# Nanobody edits against a PemK/MazF family toxin

This site on a type II toxin-antitoxin PemK/MazF family toxin from Clostridium perfringens posed a mixed chemical problem: a binder had to cover nonpolar helical side chains while accommodating charged and polar groups nearby.

Target: MARKIDTRFKRGDVLLIDLGQEVKGSEQKGKRPCVVISNNRGNGFSPVLTVLSITSQQKAAIPTHVEIEKSLENGLTYDKSLVLAEQVRTISKERVIRKFGTLSEDDMQKVDKAIMKSLFN

Starting nanobody: QVQLVESGGGLVQAGGTLKLSCAASGSVFRIEFMAWYRQAPGKQRELVASISSGGYTLYADSVKGRFTISKDNAENTLYLRMNSLKPEDTAVYYCKAFLFAGPTLDSYWGQGTQVTVSS

Folding the sequences together gives this model.
């Protein structure tokens, strides 16, 4: 039987995800919007996604916090939100509740920049 | 496990061009970021250029405008096109791949390929 490619999720998708209640420190918990950062080959074949948490809470201005504005395309409801590039989670696709939308190419470039600057600086 | 094999190094005159390749095999679906590093004799290994799976690139100041990093996802191959080469570009060039492993980042190195730029 040929393996099916899963087309539900792609890099940049904004998903409502159940992160669970047992977390450490200042990690995000509960049902939270998250953005998919895993590559689309992996998204098609893997049972897991790699995501970053999104919050409407105000946080310290640091290079790993990427500010994004709501849009019809991304489906976020608060005027401004933060992508927390330091809060990387690998989660089962079974934890995904629904899709809100997709970040713009410009916002995903800001996310990539935040991740890569922290990795290579 | 990921294996990385660099090729395309060699001897070239100043002002010349080379194209380095890095072929990836193994768990290539998990690679999220790739980079080129270089190490000249007696010097520390330094980042040259990096690329994300989304195509965002970052270059060291010393190579901006001369080097171009790119990736062929179908062939799982990373490239570095080097134009206007200078003697100070002489080094062993290494490919590096980065994979998320939960909250941590795993990485793998290639064996390196020698680039020598004659004056």
């Amino acid at each position: 039987m040929a393996r099916k490619i899963d087309t539900r999720f792609k890099r940049g998708d904004v998903l409502l995800i159940d992160l669970g209640q047992e977390v450490k420190g200042s990690e995000q918990k509960g049902k939270r919007p998250c953005v998919v950062i895993s590559n689309n080959r992996g998204n098609g074949f893997s049972p897991v996604l790699t995501v970053l948490s999104i919050t409407s809470q105000q946080k310290a201005a640091i290079p790993t916090h990427v500010e994004i504005e709501k849009s019809l395309e991304n489906g976020l409801t608060y005027d401004k939100s933060l992508v927390l590039a330091e809060q990387v989670r690998t989660i089962s696709k079974e934890r995904v509740i629904r899709k809100f939308g997709t970040l713009s190419e410009d916002d995903m470039q800001k996310v990539d920049k935040a991740i890569m600057k922290s990795l290579f600086n | 496990q990921v294996q990385l094999v660099e090729s395309g190094g060699g001897l070239v005159q100043a002002g010349g061009t080379l194209k380095l390749s890095c072929a990836a095999s193994g768990s290539v679906f998990r690679i999220e970021f790739m980079a080129w590093y270089r190490q000249a004799p007696g010097k520390q290994r330094e980042l040259v250029a990096s690329i994300s799976s989304g195509g965002y690139t970052l270059y060291a100041d010393s190579v901006k405008g001369r080097f171009t990093i790119s990736k062929d996802n179908a062939e799982n191959t990373l490239y570095l096109r080097m134009n206007s080469l200078k003697p100070e570009d002489t080094a062993v060039y290494y490919c590096k791949a980065f994979l998320f492993a939960g909250p941590t980042l795993d990485s793998y190195w290639g064996q390196g390929t020698q680039v020598t730029v004659s004056s």

The target presented a hydrophobic patch (I115, M116, L119, F120) beside D112, strands carrying T50, V88 and T90, and a polar stretch around N39 and R41. Numbering was sequential along each chain, without an antibody scheme. Each candidate was made from, and compared with, the best nanobody so far, called the working design. All structures and binding effects came from computation rather than experiment.

## Y56→G

Y56→G reduced predicted binding. The CDR2 tyrosine had lain against target D112, K113 and M116, and the glycine candidate could not be placed reliably. The ring probably helped seat the loop on this helix, and it was retained.

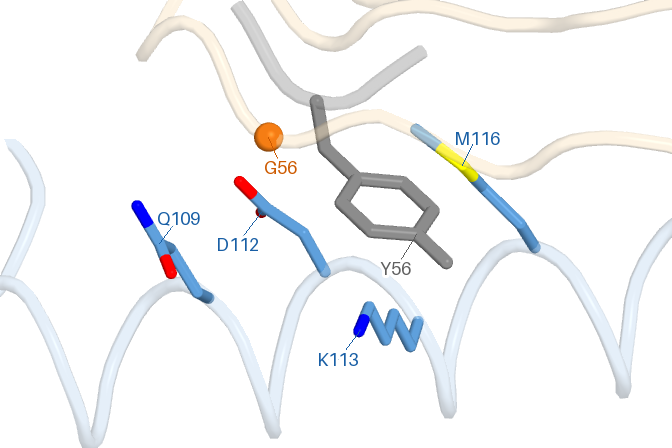
Y56→G is shown near target Q109, D112, K113 and M116, with the old side chain gray, the new orange and target residues blue. These views use one predicted model apiece and draw its polar contacts as dashes; only those that persist from model to model count as bonds in the text.

## L58→S

Predicted binding was unchanged by L58→S, which was set aside. The CDR2 leucine had only grazed target K117 and F120, and serine made no persistent contact, suggesting a peripheral position.

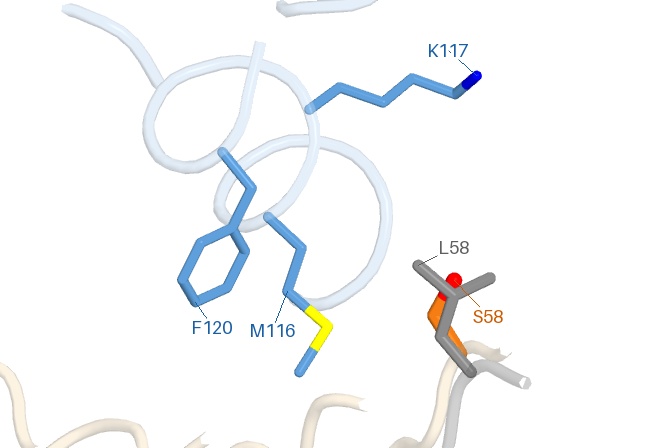
L58→S is shown with target M116, K117 and F120.

## S50→G, F98→W and P103→S

Together, these edits improved predicted binding and entered the working design. In CDR3, the larger W98 ring reached target L119 as well as F120, while position 103 still only brushed target V88. In CDR2, G50 touched target F120 more lightly than serine had. This comparison could not apportion the credit.

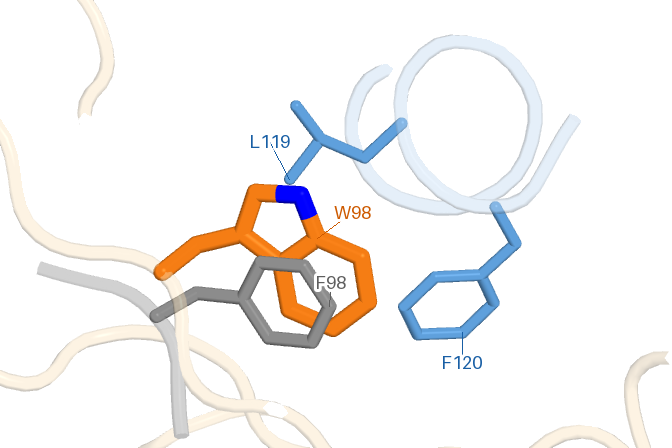
F98→W is shown with target L119 and F120.

## G102→W

G102→W was predicted to be neutral and was not kept. This CDR3 position exchanged a backbone hydrogen bond to target T90 for nonpolar contact with target V48, I91 and S92, and the two may have offset each other.

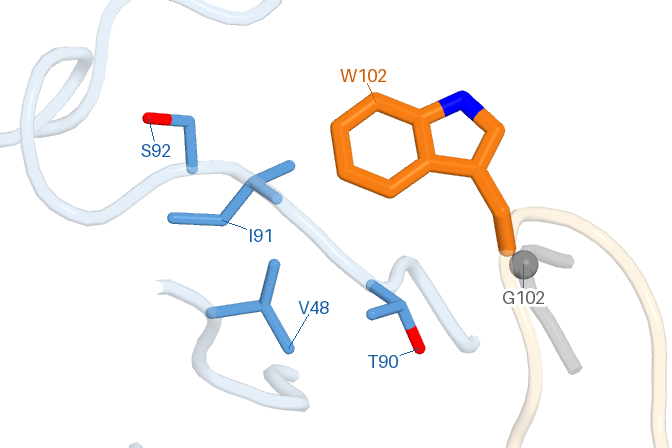
G102→W is shown with target V48, T90, I91 and S92.

## F100→N

Predicted binding improved with F100→N, which was carried forward. The CDR3 phenylalanine had rested on target I37, T50 and V88, whereas asparagine only skimmed target V48, T50 and T90. Binder L105 gained contact with target V88. A smaller, polar side chain may have suited the threonines and let the loop settle.

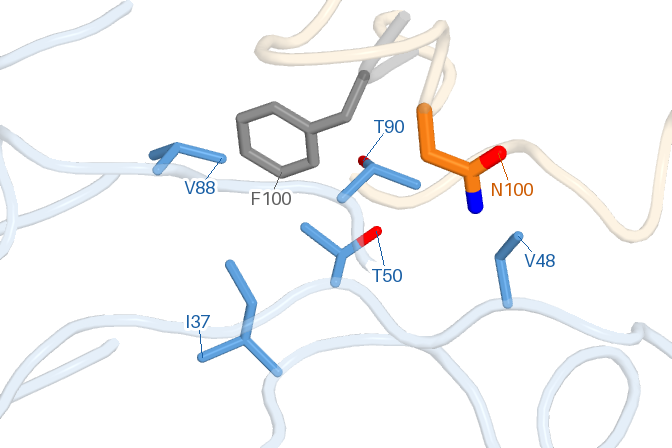
F100→N is shown with target I37, V48, T50, V88 and T90.

## W98→F

Restoring phenylalanine at position 98 sharply reduced predicted binding, so tryptophan stayed. Both rings contacted target L119 and F120, although binder L58 lost contact with F120. The reversal isolated the value of W98 in this background, plausibly reflecting fuller coverage of the hydrophobic patch.

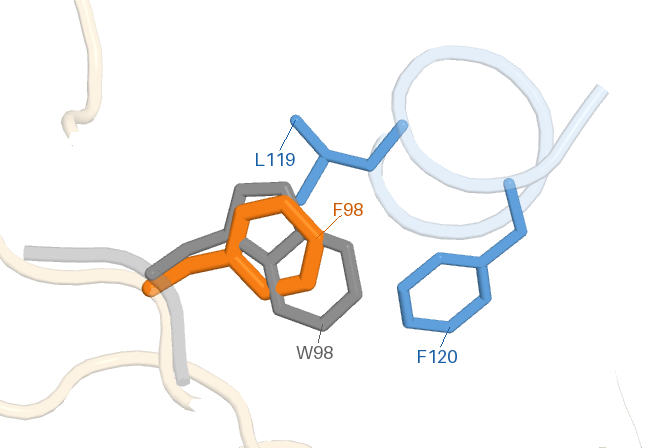
W98→F is shown with target L119 and F120.

## S52→N

S52→N was predicted to be strongly deleterious and was dropped. Asparagine preserved the CDR2 hydrogen bond to target D112 and reached target M116. However, binder F33 lost contact with target M116, binder L105 with target L119, and binder Y37 lost its hydrogen bond to the target F120 backbone. Despite new CDR3 hydrogen bonds, the extra bulk apparently disturbed the fit along the helix.

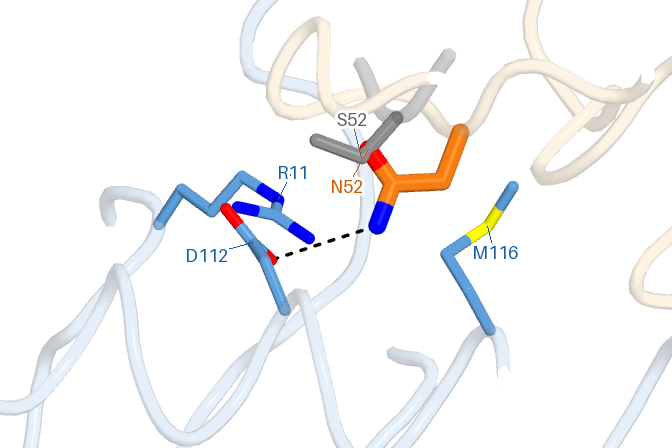
S52→N is shown with target R11, D112 and M116.

## E32→Q

E32→Q left predicted binding unchanged and was not adopted. Glutamine reproduced the CDR1 glutamate's contact with target S38 and its hydrogen bonding to target N39, so the negative charge appeared dispensable.

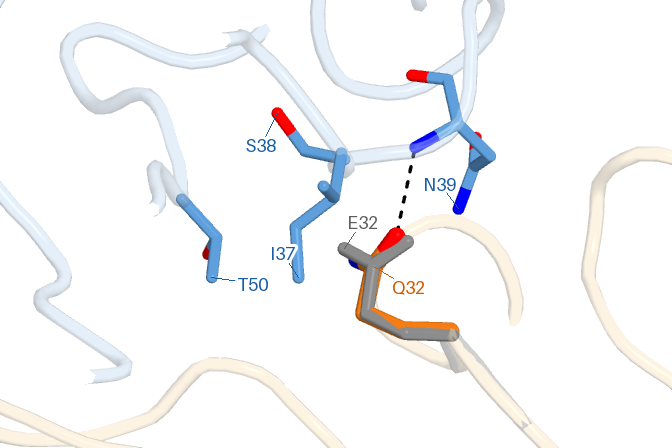
E32→Q is shown with target I37, S38, N39 and T50.

## S103→T

The predicted effect of S103→T was neutral, and serine remained. Either CDR3 side chain made only glancing contact with target V88, R89 and T90, probably leaving the added methyl group little to do.

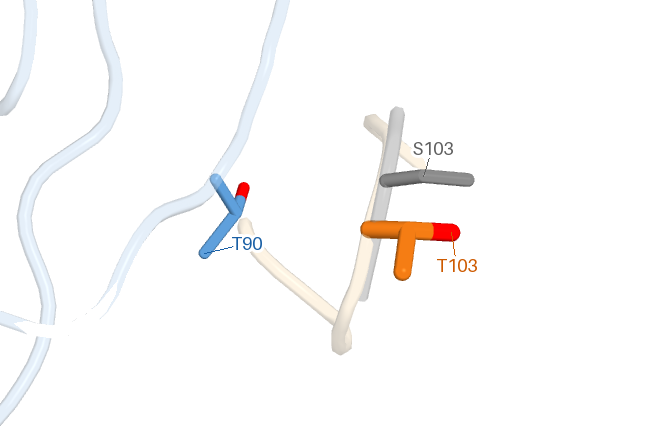
S103→T is shown with target T90.

## T57→I

With T57→I, predicted binding was essentially unchanged, and the edit was discarded. The CDR2 threonine had scarcely reached target M116, and isoleucine found no lasting partner for its greater nonpolar surface.

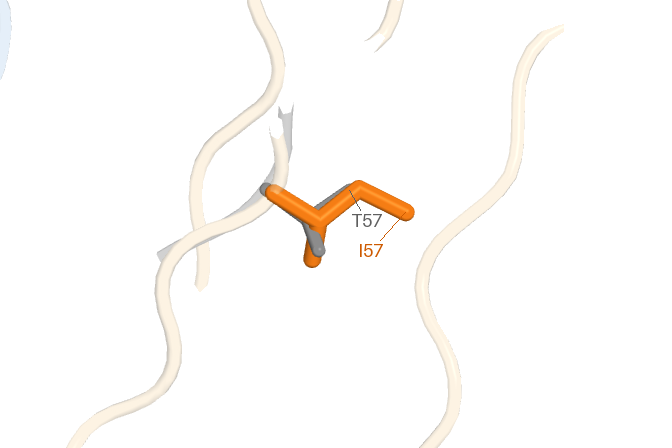
T57→I is shown, with no target residue close enough to draw.

## G102→H

G102→H was also predicted to be neutral, so glycine stayed. Histidine lost glycine's backbone hydrogen bonding to target T90, but binder A101, S103 and T104 bonded to T90 instead. The loop seemed able to satisfy this residue in several ways.

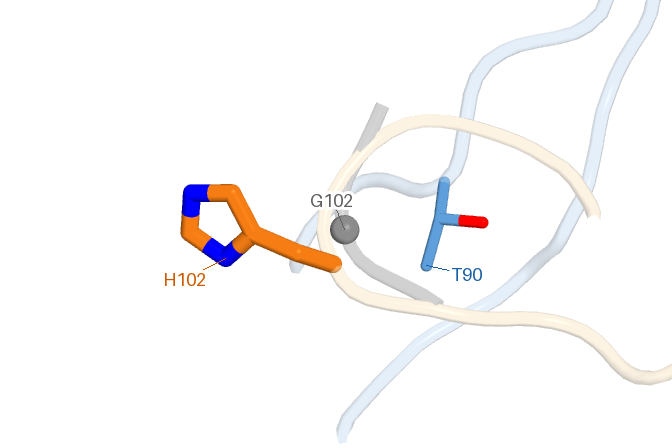
G102→H is shown with target T90.

## F33→I

Predicted binding held steady after F33→I, which was not retained. The CDR1 side chain still met target I115 and L119, while trading target M116 for F120. An aliphatic group apparently served about as well as a ring.

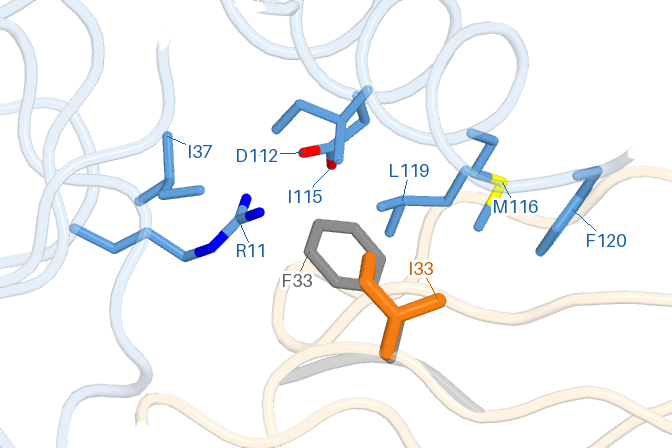
F33→I is shown with target residues including I115, M116, L119 and F120.

## L105→P

L105→P greatly reduced predicted binding and was rejected. The CDR3 leucine had bridged target V88 and L119, whereas proline held no stable contact. CDR1 also lost interactions with target N39 and R41, suggesting that the missing bridge or proline's constrained backbone had shifted the whole binder.

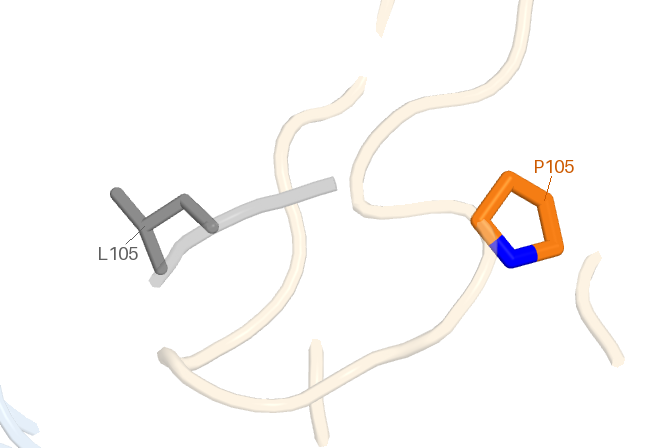
L105→P is shown with the old binder laid onto the new pose and no target residue near enough to draw.

## F29→L, S52→D and L105→T

This combination was predicted to be strongly deleterious, and none of it was kept. No dependable binding arrangement emerged. Binder F29 had engaged target N39 and R41, binder S52 had bonded to target D112, and binder L105 had spanned target V88 and L119. Aspartate might have repelled D112 and the smaller side chains weakened packing, but their effects were not separable.

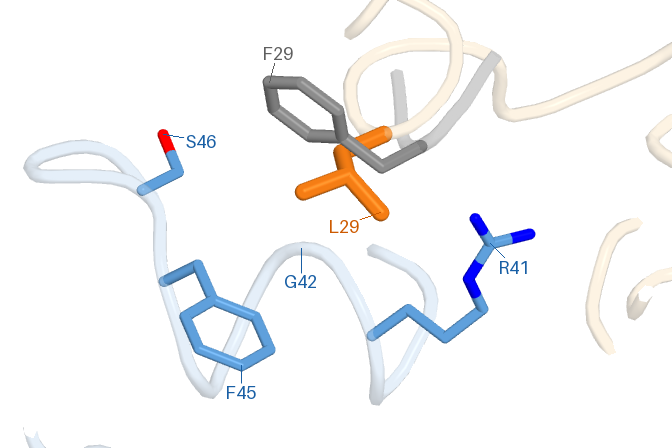
F29→L is shown with target R41, G42, F45 and S46.

## G50→F

Predicted binding was markedly reduced by G50→F, and glycine was retained. Phenylalanine pressed against target M116 and F120, which glycine had only brushed. Yet binder F33 lost M116, binder A35 lost F120, and binder Y37 lost its hydrogen bond to the F120 backbone. The ring probably crowded an already occupied space.

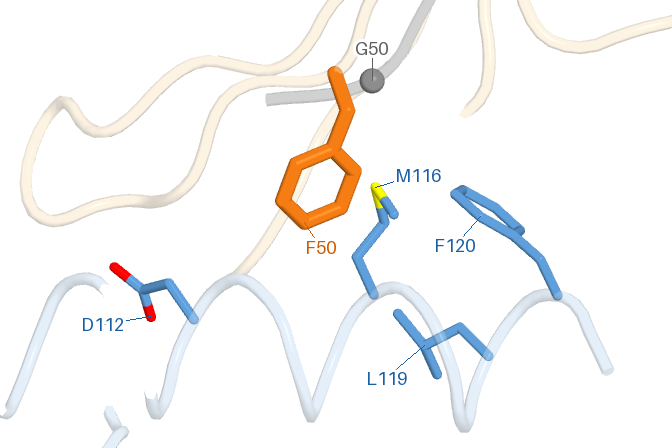
G50→F is shown with target D112, M116, L119 and F120.

## L105→F

L105→F was predicted to be beneficial and joined the working design. Phenylalanine kept leucine's contacts with target V88 and L119, perhaps filling the space between strand and helix better. Binder N100 also gained packing and a hydrogen bond with target T50, although that bond had appeared in unimproved candidates too.

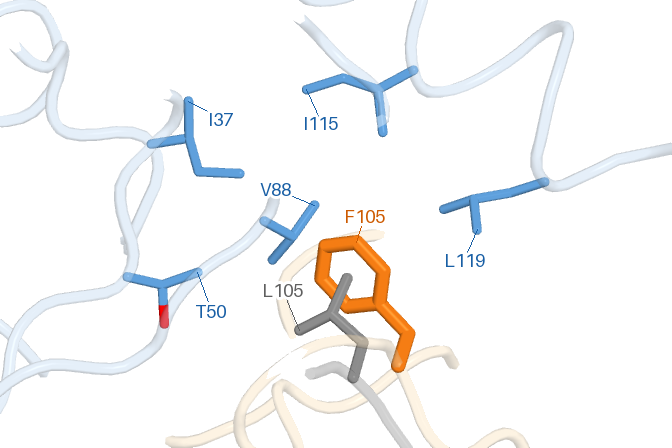
L105→F is shown with target I37, T50, V88, I115 and L119.

## A35→Y

A large reduction in predicted binding followed A35→Y, so alanine stayed. The CDR1 alanine had sat against target F120. Tyrosine contacted target M116, L119 and F120 and bonded to the M116 backbone, but binder W98 lost F120 and binder N100 lost its packing against target T50. The added bulk seemed to displace more useful interactions.

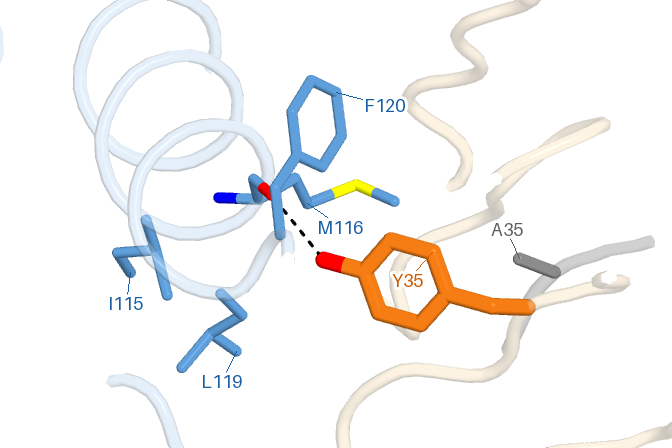
A35→Y is shown with target I115, M116, L119 and F120.

## F29→S, W98→L and F105→L

These edits together reduced predicted binding substantially and were discarded. Binder position 29 lost its backbone hydrogen bond to target N39 and its packing against target R41 and F45. Binder L98 still reached target L119 and F120, but binder L105 kept only target V88. The result agreed with earlier preferences at 98 and 105, without isolating the role of F29.

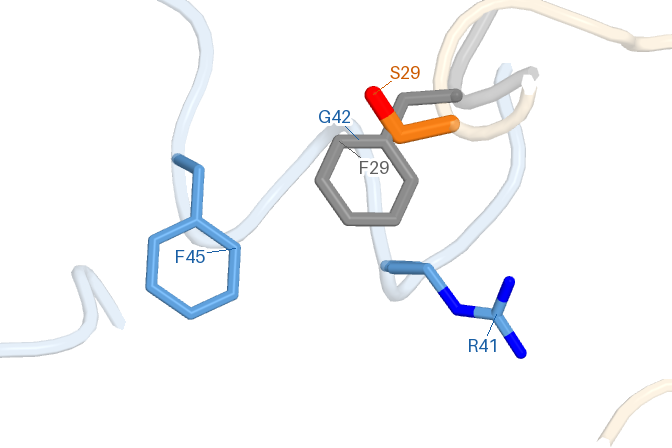
F29→S is shown with target R41, G42 and F45.

## The final design and the needs of the site

The best design carried S50→G, F98→W, F100→N and L105→F. Its predicted binding was greatly improved over the start, and its interface was modelled with confidence.

Final nanobody: QVQLVESGGGLVQAGGTLKLSCAASGSVFRIEFMAWYRQAPGKQRELVAGISSGGYTLYADSVKGRFTISKDNAENTLYLRMNSLKPEDTAVYYCKAWLNAGSTFDSYWGQGTQVTVSS

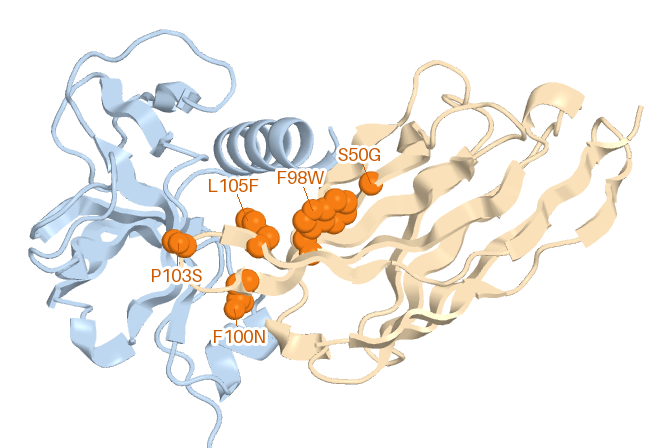
The final complex is shown with the target pale blue, the binder pale orange and side chains differing from the start as orange spheres.

The predictions favored large aromatics at selected binder positions: W98 over target L119 and F120, F105 between target V88 and L119, and Y56 along the helix near target M116. Binder position 33 accepted either phenylalanine or isoleucine. Compact polar groups were favored at binder N100, facing target T50, and binder S52, facing target D112. Binder position 32 bonded to target N39 as either glutamate or glutamine, while the tested edits at binder 57, 58, 102 and 103 made little difference.

The predictions argued against removing the ring at binder 56, placing proline at 105, enlarging 52 to asparagine, or putting aromatics at 35 or 50. Small residues at those last positions appeared to leave room for target M116 and F120, and added contacts did not help when they displaced neighboring ones.